The target is a DUF1064 domain-containing protein.

Target sequence: MRANTLLALGRLKPGQMNKTETAYRDHLRALKAAGEVLDFRFEAITLKLAQDLRYTPDFFVLKPDGSIEFHEVKGSRAIFRDDAKAKCKMCAQLNQWATLIVVYPRRKKDGGGWEYETFEPSNLW

Starting binder: MYSKEEEDIQLDNIIEVYEFILENNLGVSPDSPLGRVLKALIRLAKAIRSGEIEMDIEEFLDMVEEAKEIFAKYGSGDDAEFLRLAREFLRSQ

The two are predicted to dock like this:
């Protein structure tokens, strides 16, 4: 891993990962160790959505088949509000070469793990 | 259909991501045939962005899909098909 590259990209907020994001990072580490993810980075890529609008997904994820995914982690569906959904829709439409996925933790009583909502261009329009 | 501004934004984002992958060796060595494929895409994206080349954004995105197929052949261990596709892609550039 190239920690200096994160600094060179202007990421200035070490330790700002919340508990849900930390748990998901640990999940991605396990997927990388299992060969299901080639590599990933937290808040490493800021995407343009318009001249004056930027969006930094929580995670950049590179798959073994070359697919580029951006994973946005939310603590629950209830906090995924309409304005955040609008940014995700814009991101998915403008970046059809990649896949935007929103990730929710499943409660322990519901079996744990993660739920995924994929924002594919064809499904958005 | 994308407006010109939307096409430029898309190209800027693709360049950013692919340069990040190569500069950080995220599963792709810059000196490998796959690294050369990604470098070719970056050069083309920049040329379209600057106006040096006129190409429909959809044609460019088709080339991105070709590169992903090349990546997948490398990842699956189909070395002969990977090299054939990578060489063909690079020769066409």
């Amino acid at each position: 891993m190239r920690a200096n590259t994160l600094l060179a990209l202007g990421r200035l907020k070490p330790g700002q990962m919340n508990k849900t994001e930390t748990a998901y990072r640990d999940h991605l580490r396990a997927l990388k160790a299992a060969g299901e993810v080639l590599d990933f980075r937290f808040e490493a890529i800021t995407l343009k959505l318009a001249q004056d609008l930027r969006y930094t997904p929580d995670f950049f994820v590179l798959k073994p088949d070359g697919s580029i995914e951006f994973h946005e982690v939310k603590g629950s569906r209830a906090i995924f509000r309409d304005d955040a959904k609008a940014k995700c829709k814009m991101c998915a439409q403008l970046n059809q070469w990649a896949t935007l996925i929103v990730v929710y933790p499943r409660r322990k009583k519901d079996g744990g793990g993660w739920e995924y909502e994929t924002f594919e261009p064809s499904n958005l329009w | 259909m994308y407006s010109k501004e939307e096409e430029d934004i898309q190209l800027d984002n693709i360049i950013e991501v692919y340069e990040f992958i190569l500069e950080n060796n995220l599963g792709v060595s810059p000196d490998s045939p796959l690294g050369r494929v990604l470098k070719a895409l970056i050069r083309l994206a920049k040329a379209i962005r600057s106006g040096e080349i006129e190409m429909d954004i959809e044609e460019f995105l088709d080339m991105v899909e070709e590169a992903k197929e090349i990546f997948a052949k490398y990842g699956s261990g189909d070395d002969a098909e990977f090299l054939r596709l990578a060489r063909e892609f690079l020769r066409s550039q």

All structures and effects here come from comparing computer predictions, and none has been measured.

## Trial 1: E5F/I14K/Y18S

All three swaps are in the binder's first helix. E5 grazes the target's Q51, I14 rests on its W97, and Y18 lies against its I68. The variant is predicted to bind less strongly than the starting design. The binder docks differently, and none of the new residues keeps a steady contact. Putting charged and polar side chains against a hydrophobic patch is a plausible cause, though the swaps can't be separated.

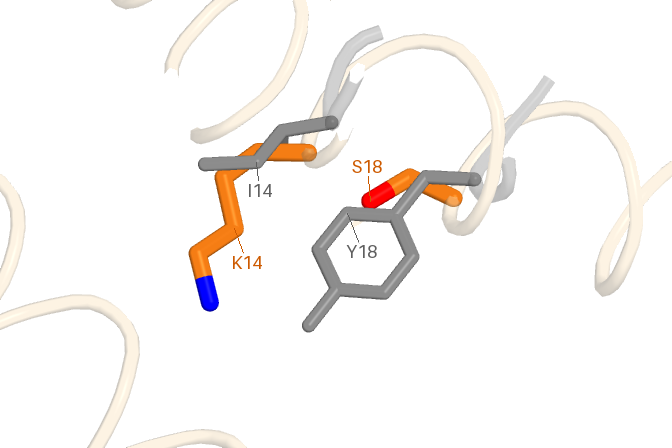
Close-up of I14K/Y18S, with no target residue near enough to draw; in close-ups, old side chains are gray, new ones orange and target residues blue. Here and below, any dashes link polar atoms that lie close in one sampled model; some don't hold up in repeat predictions, and the text doesn't count them.

## Trial 2: L26V/K68Q/A72G

Binder loop residue L26 touches the target's D39 and F60. In the third helix, K68 brushes the target's D65, G66, S67 and W97, while A72 sits against D65. I'd call this set neutral for predicted binding, so the starting design stays. The pose changes and all three positions lose touch with the target, which makes the tie hard to interpret residue by residue.

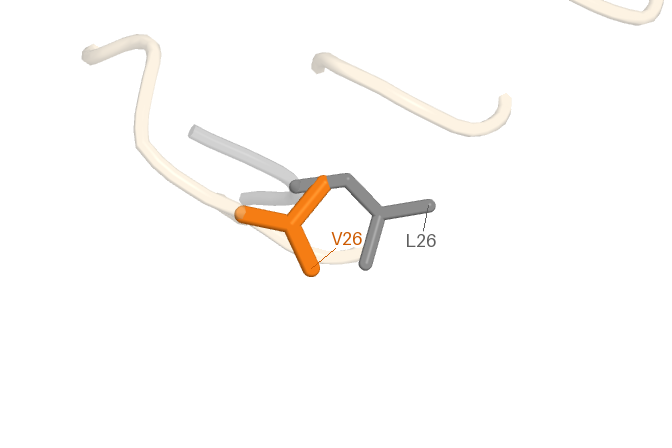
Close-up of L26V, with no target residue within drawing range.

## Trial 3: G75V

G75, in the binder's third helix, only skims the target's P64. The modelled interaction is essentially unaffected, and the swap is not kept. The binder settles into another pose, where valine finds no steady partner. The contacts don't explain the tie.

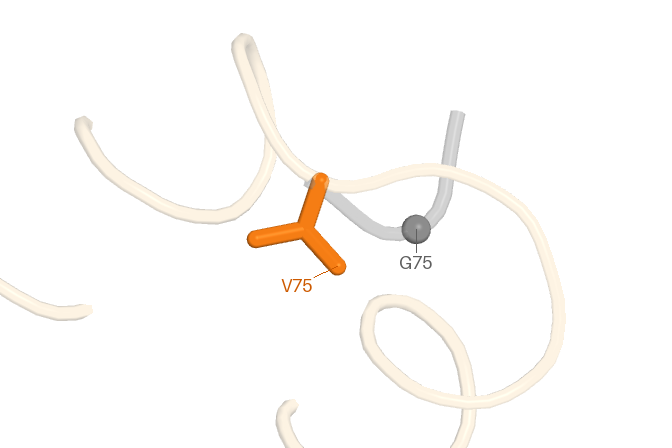
Close-up of G75V, with no target residue nearby.

## Trial 4: F71Q

The binder's F71, also in the third helix, lies across the target's L38, P64, D65 and G66. This variant is expected to bind about as strongly as the starting design, which remains the reference. Glutamine keeps only D65, and the binder's A72 loses that residue. Meanwhile, binder Q10 gains a hydrogen bond to the target's Q96 backbone, and binder I21 reaches the target's L62 and I68. Those gains may offset the missing ring.

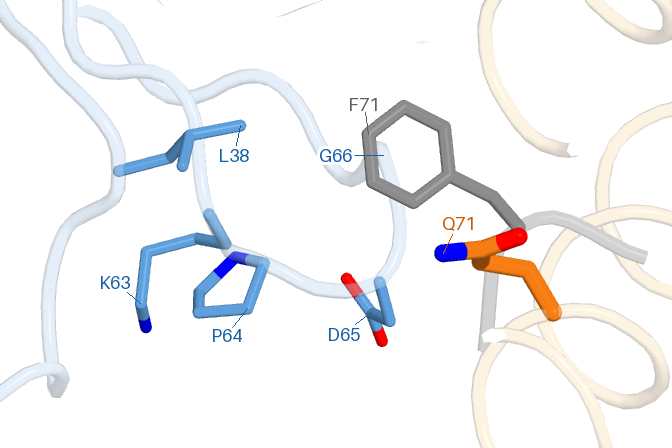
Close-up of F71Q with the target's L38, K63, P64, D65 and G66.

## Trial 5: Q10I/I14V/A72G

In the binder's first helix, Q10 leans on the target's L94 and I14 on its W97. Over in the third, A72 meets the target's D65. I'd call this combination a predicted winner, and it becomes the best design so far.

V14 still rests on W97, I10 lightly touches L94 and W97, and G72 skims the target's P64 to G66. The binder's F71 loses D65. Isoleucine may suit the nonpolar L94/W97 surface better than glutamine, and the smaller side chains may let the helices seat more comfortably, but no swap can take the credit alone.

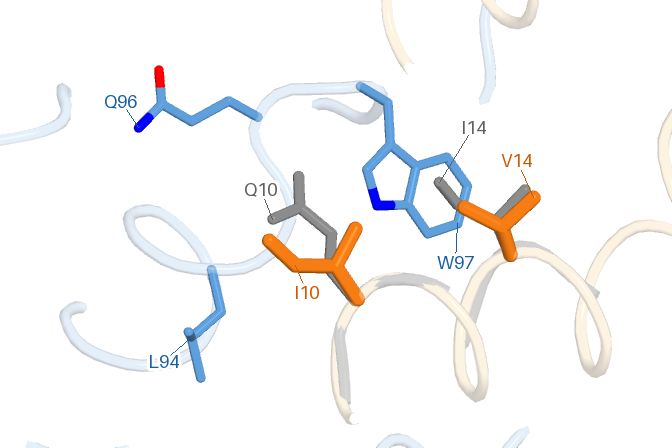
Close-up of Q10I/I14V with the target's L94, Q96 and W97.

## Trial 6: Y2M/N13Y/L61M

Y2, near the binder's N-terminus, touches the target's L94 and hydrogen-bonds to Q96 and the Q93 backbone. First-helix N13 fits against the target's L47 and K48, bonding to the K48 backbone and N95. Third-helix L61 touches the target's W97.

The predicted interaction suffers, so the trial 5 design stays. The binder shifts pose and all these contacts vanish. Methionine has no hydroxyl to offer, and tyrosine is much longer than asparagine, so lost hydrogen bonds are a reasonable suspect.

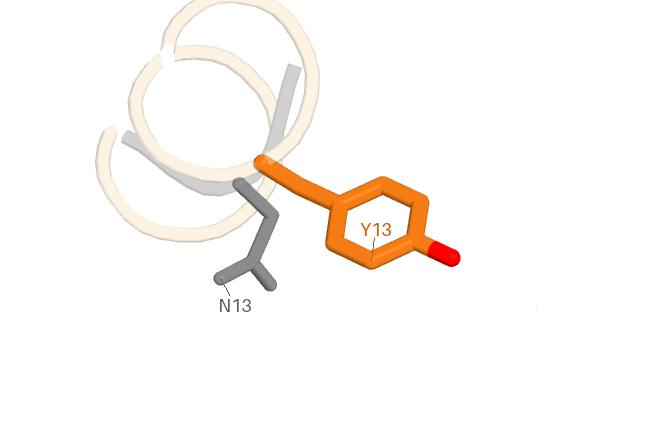
Close-up of N13Y, with no target residue close enough to show.

## Trial 7: F20Y/K68E/F71D

The binder's F20 nestles among the target's R41, A44, I45 and F60. In the current design, binder K68 touches the target's G66 and hydrogen-bonds to its W97 backbone, while F71 covers its L38, L62 and G66.

Predicted binding is far weaker than for the best design so far. The pose changes, and none of the replacements holds a contact. Two new carboxylates near the target's D65 could be repelled, and the hydroxyl at position 20 may be hard to bury, but their shares are unknown.

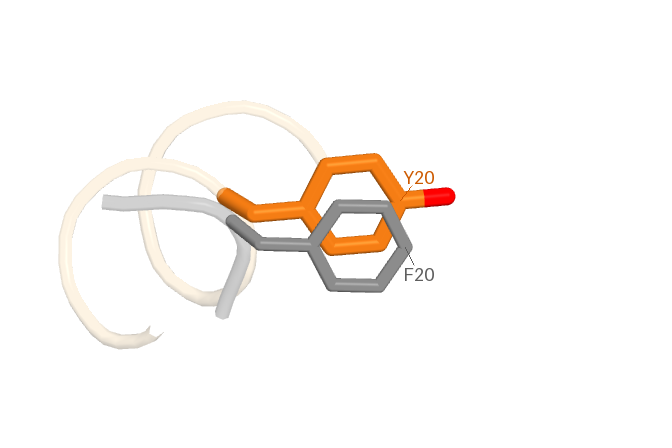
Close-up of F20Y, with no target residue in range.

## Trial 8: I9V/D12P/K68L

Binder I9 lies against the target's K48 and A50, D12 forms a salt bridge with that same K48, and K68 bonds to the target's W97 backbone. I'd call this a heavy loser for predicted binding, and it is dropped. All three positions disengage in a different pose. Proline removes the charge and probably distorts the first helix, while leucine's side chain cannot donate a hydrogen bond. Either could contribute.

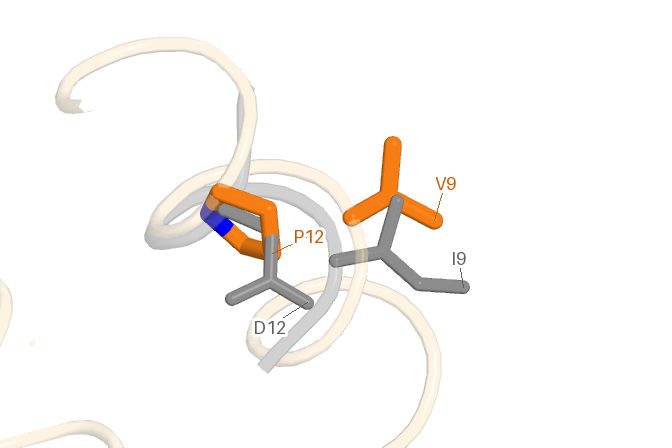
Close-up of I9V/D12P, with no target residue near enough to appear.

## Trial 9: L26V

This swap now comes alone, shortening the binder loop residue that touches the target's D39 and F60. The computed interaction is about the same, and leucine stays. Valine keeps D39 but no longer reaches F60. That contact seems dispensable, perhaps because the binder's F20 and I21 also cover the ring.

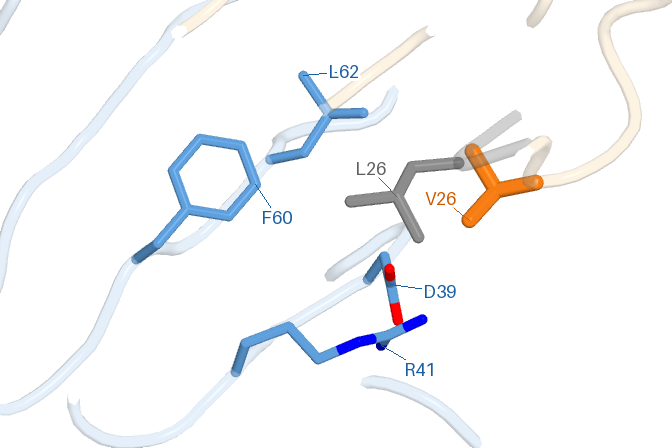
Close-up of L26V with the target's D39, R41, F60 and L62.

## Trial 10: I21A

I21, in the binder's first helix, presses against the target's F60. The variant is predicted to bind far less strongly than the best design so far. Alanine makes no steady contact, and a new one between binder Y18 and target I68 doesn't compensate. The likely problem is a gap beside F60, where a methyl group can't replace isoleucine's hydrophobic bulk.

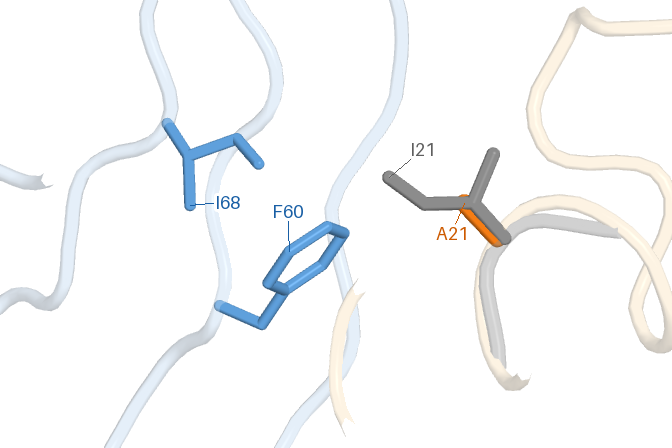
Close-up of I21A with the target's F60 and I68.

## Trial 11: K68Y

The binder's K68 runs past the target's G66 to bond with the W97 backbone. I'd call this swap a big loser for predicted binding. The binder adopts another pose, with tyrosine out of contact. A rigid ring probably can't follow lysine's flexible path to that backbone. This seems specific to the current design, since K68 only brushed the target at the start, when a variant containing K68Q tied.

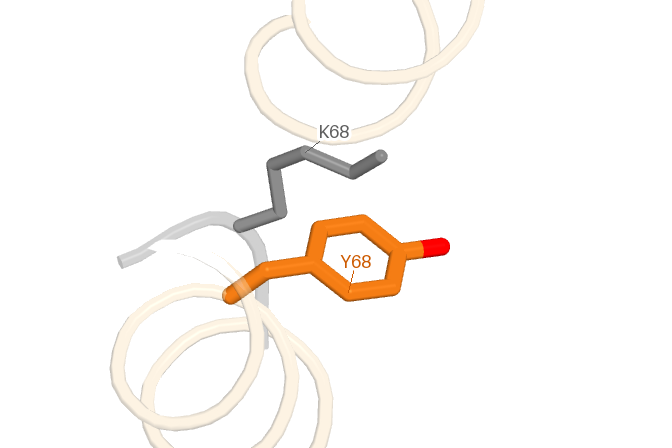
Close-up of K68Y, with no target residue within reach.

## Trial 12: E16G

E16, in the binder's first helix, makes only glancing contact with the target's I45 and T46. The predicted interaction is largely unaffected, and the swap is not carried forward. Glycine touches nothing steadily, while binder Y18 picks up the target's I68. The glutamate apparently contributes little to the interface.

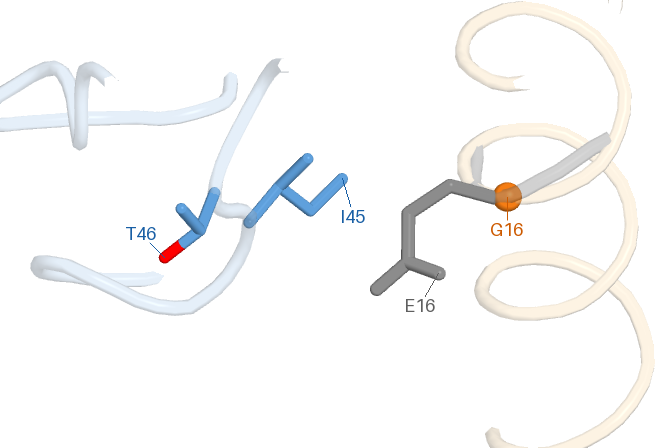
Close-up of E16G with the target's I45 and T46.

## Trial 13: E5S/K68Q/G75L

Binder residues E5 and G75 just graze the target's Q51 and P64, respectively, while K68 has its bond to the target's W97 backbone. Expected binding is weaker than for the best design so far. The pose differs and none of the new residues engages. Glutamine may be too short to stand in for lysine here, although the other swaps could also matter.

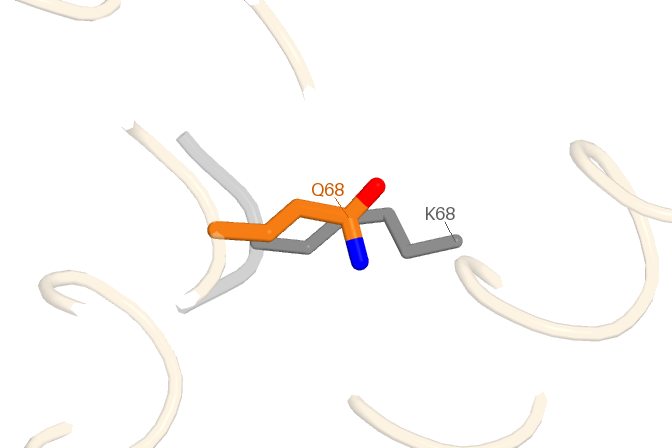
Close-up of K68Q, with no target residue close by.

## Trial 14: N25R

N25 sits in the loop after the binder's first helix and has no steady contact with the target. I'd call N25R a winner for predicted binding, and it joins Q10I/I14V/A72G in the best design so far. Arginine has no steady partner either, so the contacts don't explain the gain. An effect on loop shape or longer-range electrostatics is possible, but that is a guess.

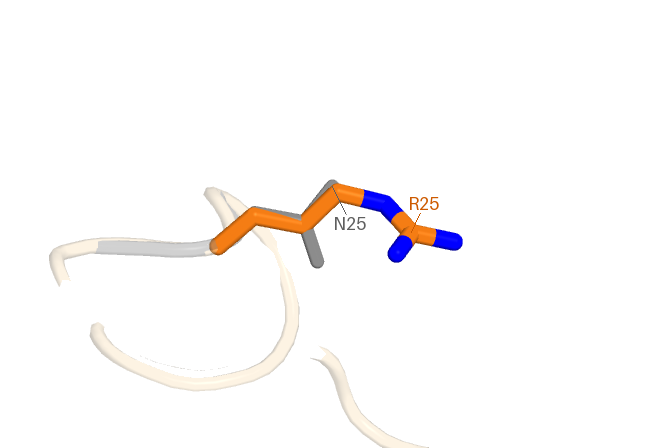
Close-up of N25R, with no target residue near enough to draw.

## Trial 15: F71N

The binder's F71 covers the target's L38, L62 and G66. The modelled interaction suffers badly, so phenylalanine stays. Asparagine gives up that packing for a hydrogen bond to the target's D65 backbone. Binder I10, V17 and Y18 gain contacts with the target's L94, F60 and I68, respectively, without rescuing it.

Since F71Q tied in the starting design, a ring isn't always required. Asparagine may be too short, or this version of the binder may depend more on covering the target's leucines.

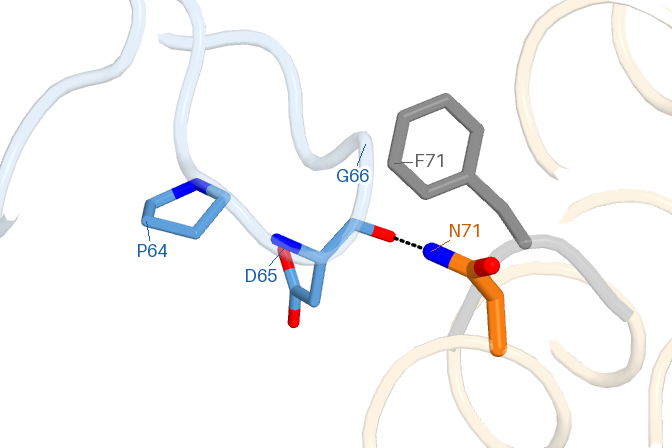
Close-up of F71N with the target's P64, D65 and G66.

## Trial 16: N13W

The binder's N13 tucks against the target's L47 and K48 and hydrogen-bonds to the K48 backbone and N95. This variant is predicted to bind much more weakly than the best design so far. The binder docks another way, leaving tryptophan without a steady contact. Together with the variant containing N13Y, this suggests a snug polar site where a large ring can neither fit nor reproduce the amide's bonds.

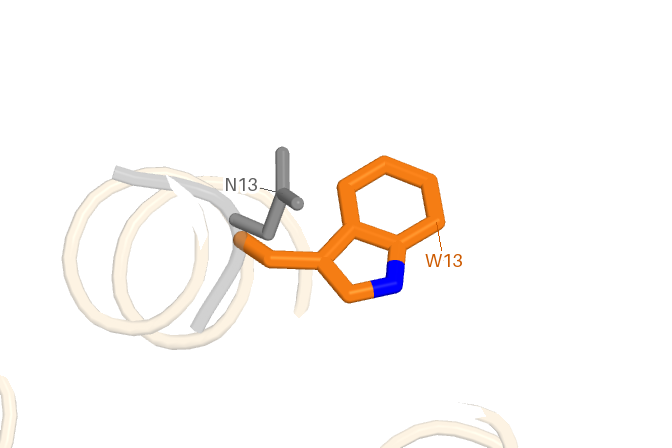
Close-up of N13W, with no target residue in drawing range.

## Trial 17: V14L/G72R/S76T

Binder V14 rests on the target's W97. In the third helix, G72 skims the target's P64 to G66, and S76 has no steady partner. I'd call this set a major loser for predicted binding, and it is discarded.

L14 keeps W97, R72 forms a salt bridge with the target's D65, and T76 stays out of contact. Binder I10 gains the target's L94, and Y18 and I21 gain its I68. However, binder N13, F20 and K68 lose their packing against the target's K48, F60 and G66, respectively. The extra bulk may unseat the helices at a cost the salt bridge can't repay.

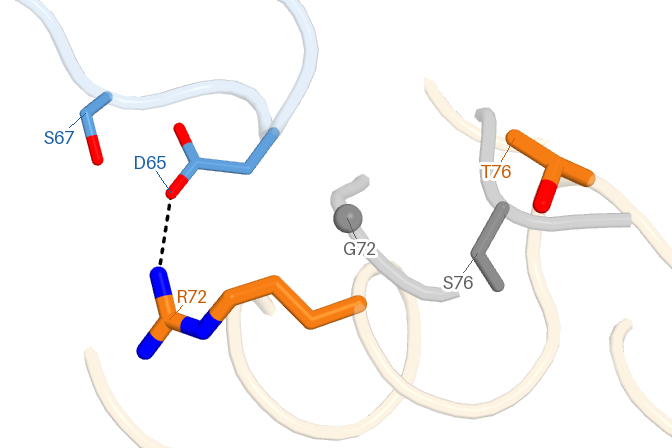
Close-up of G72R/S76T with the target's D65 and S67.

## What this target wants

The best design overall carries Q10I/I14V/N25R/A72G. It has a confidently modelled interface and is predicted to bind better than the start.

Final binder: MYSKEEEDIILDNVIEVYEFILENRLGVSPDSPLGRVLKALIRLAKAIRSGEIEMDIEEFLDMVEEAKEIFGKYGSGDDAEFLRLAREFLRSQ

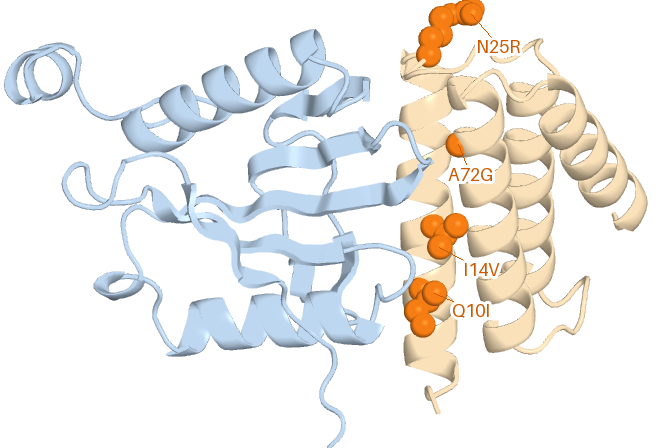
The whole final complex, with the target pale blue, the binder pale orange and side chains that differ from the start as orange spheres.

The predictions favor a hydrophobic face laid over the target's I45, F60, I68 and W97, supplied by binder V14, V17, F20, I21 and L61. Position 21 has the clearest need for nonpolar bulk. Binder F71 extends the packing to the target's L38 and L62 and is best kept in this design.

Around that face, they favor polar side chains of the right length: a compact amide at binder position 13 for the target's K48 backbone and N95, and lysine at 68 for its W97 backbone. Binder Y2, bonding to the target's Q93 and Q96, and D12, pairing with its K48, also look worth keeping, though they change only alongside other swaps. Isoleucine at 10, valine at 14 and glycine at 72 are favored as a group, and arginine at 25 for reasons that remain unclear. Binder positions 16 and 26 tolerate smaller residues.

The predictions argue against large rings at 13 or 68, alanine at 21 and asparagine at 71. Less directly, they disfavor proline in the first helix, new charges on the hydrophobic face and added bulk at 14 and 72. A new hydrogen bond or salt bridge to the target's D65 does not appear to be worth disturbing the existing fit.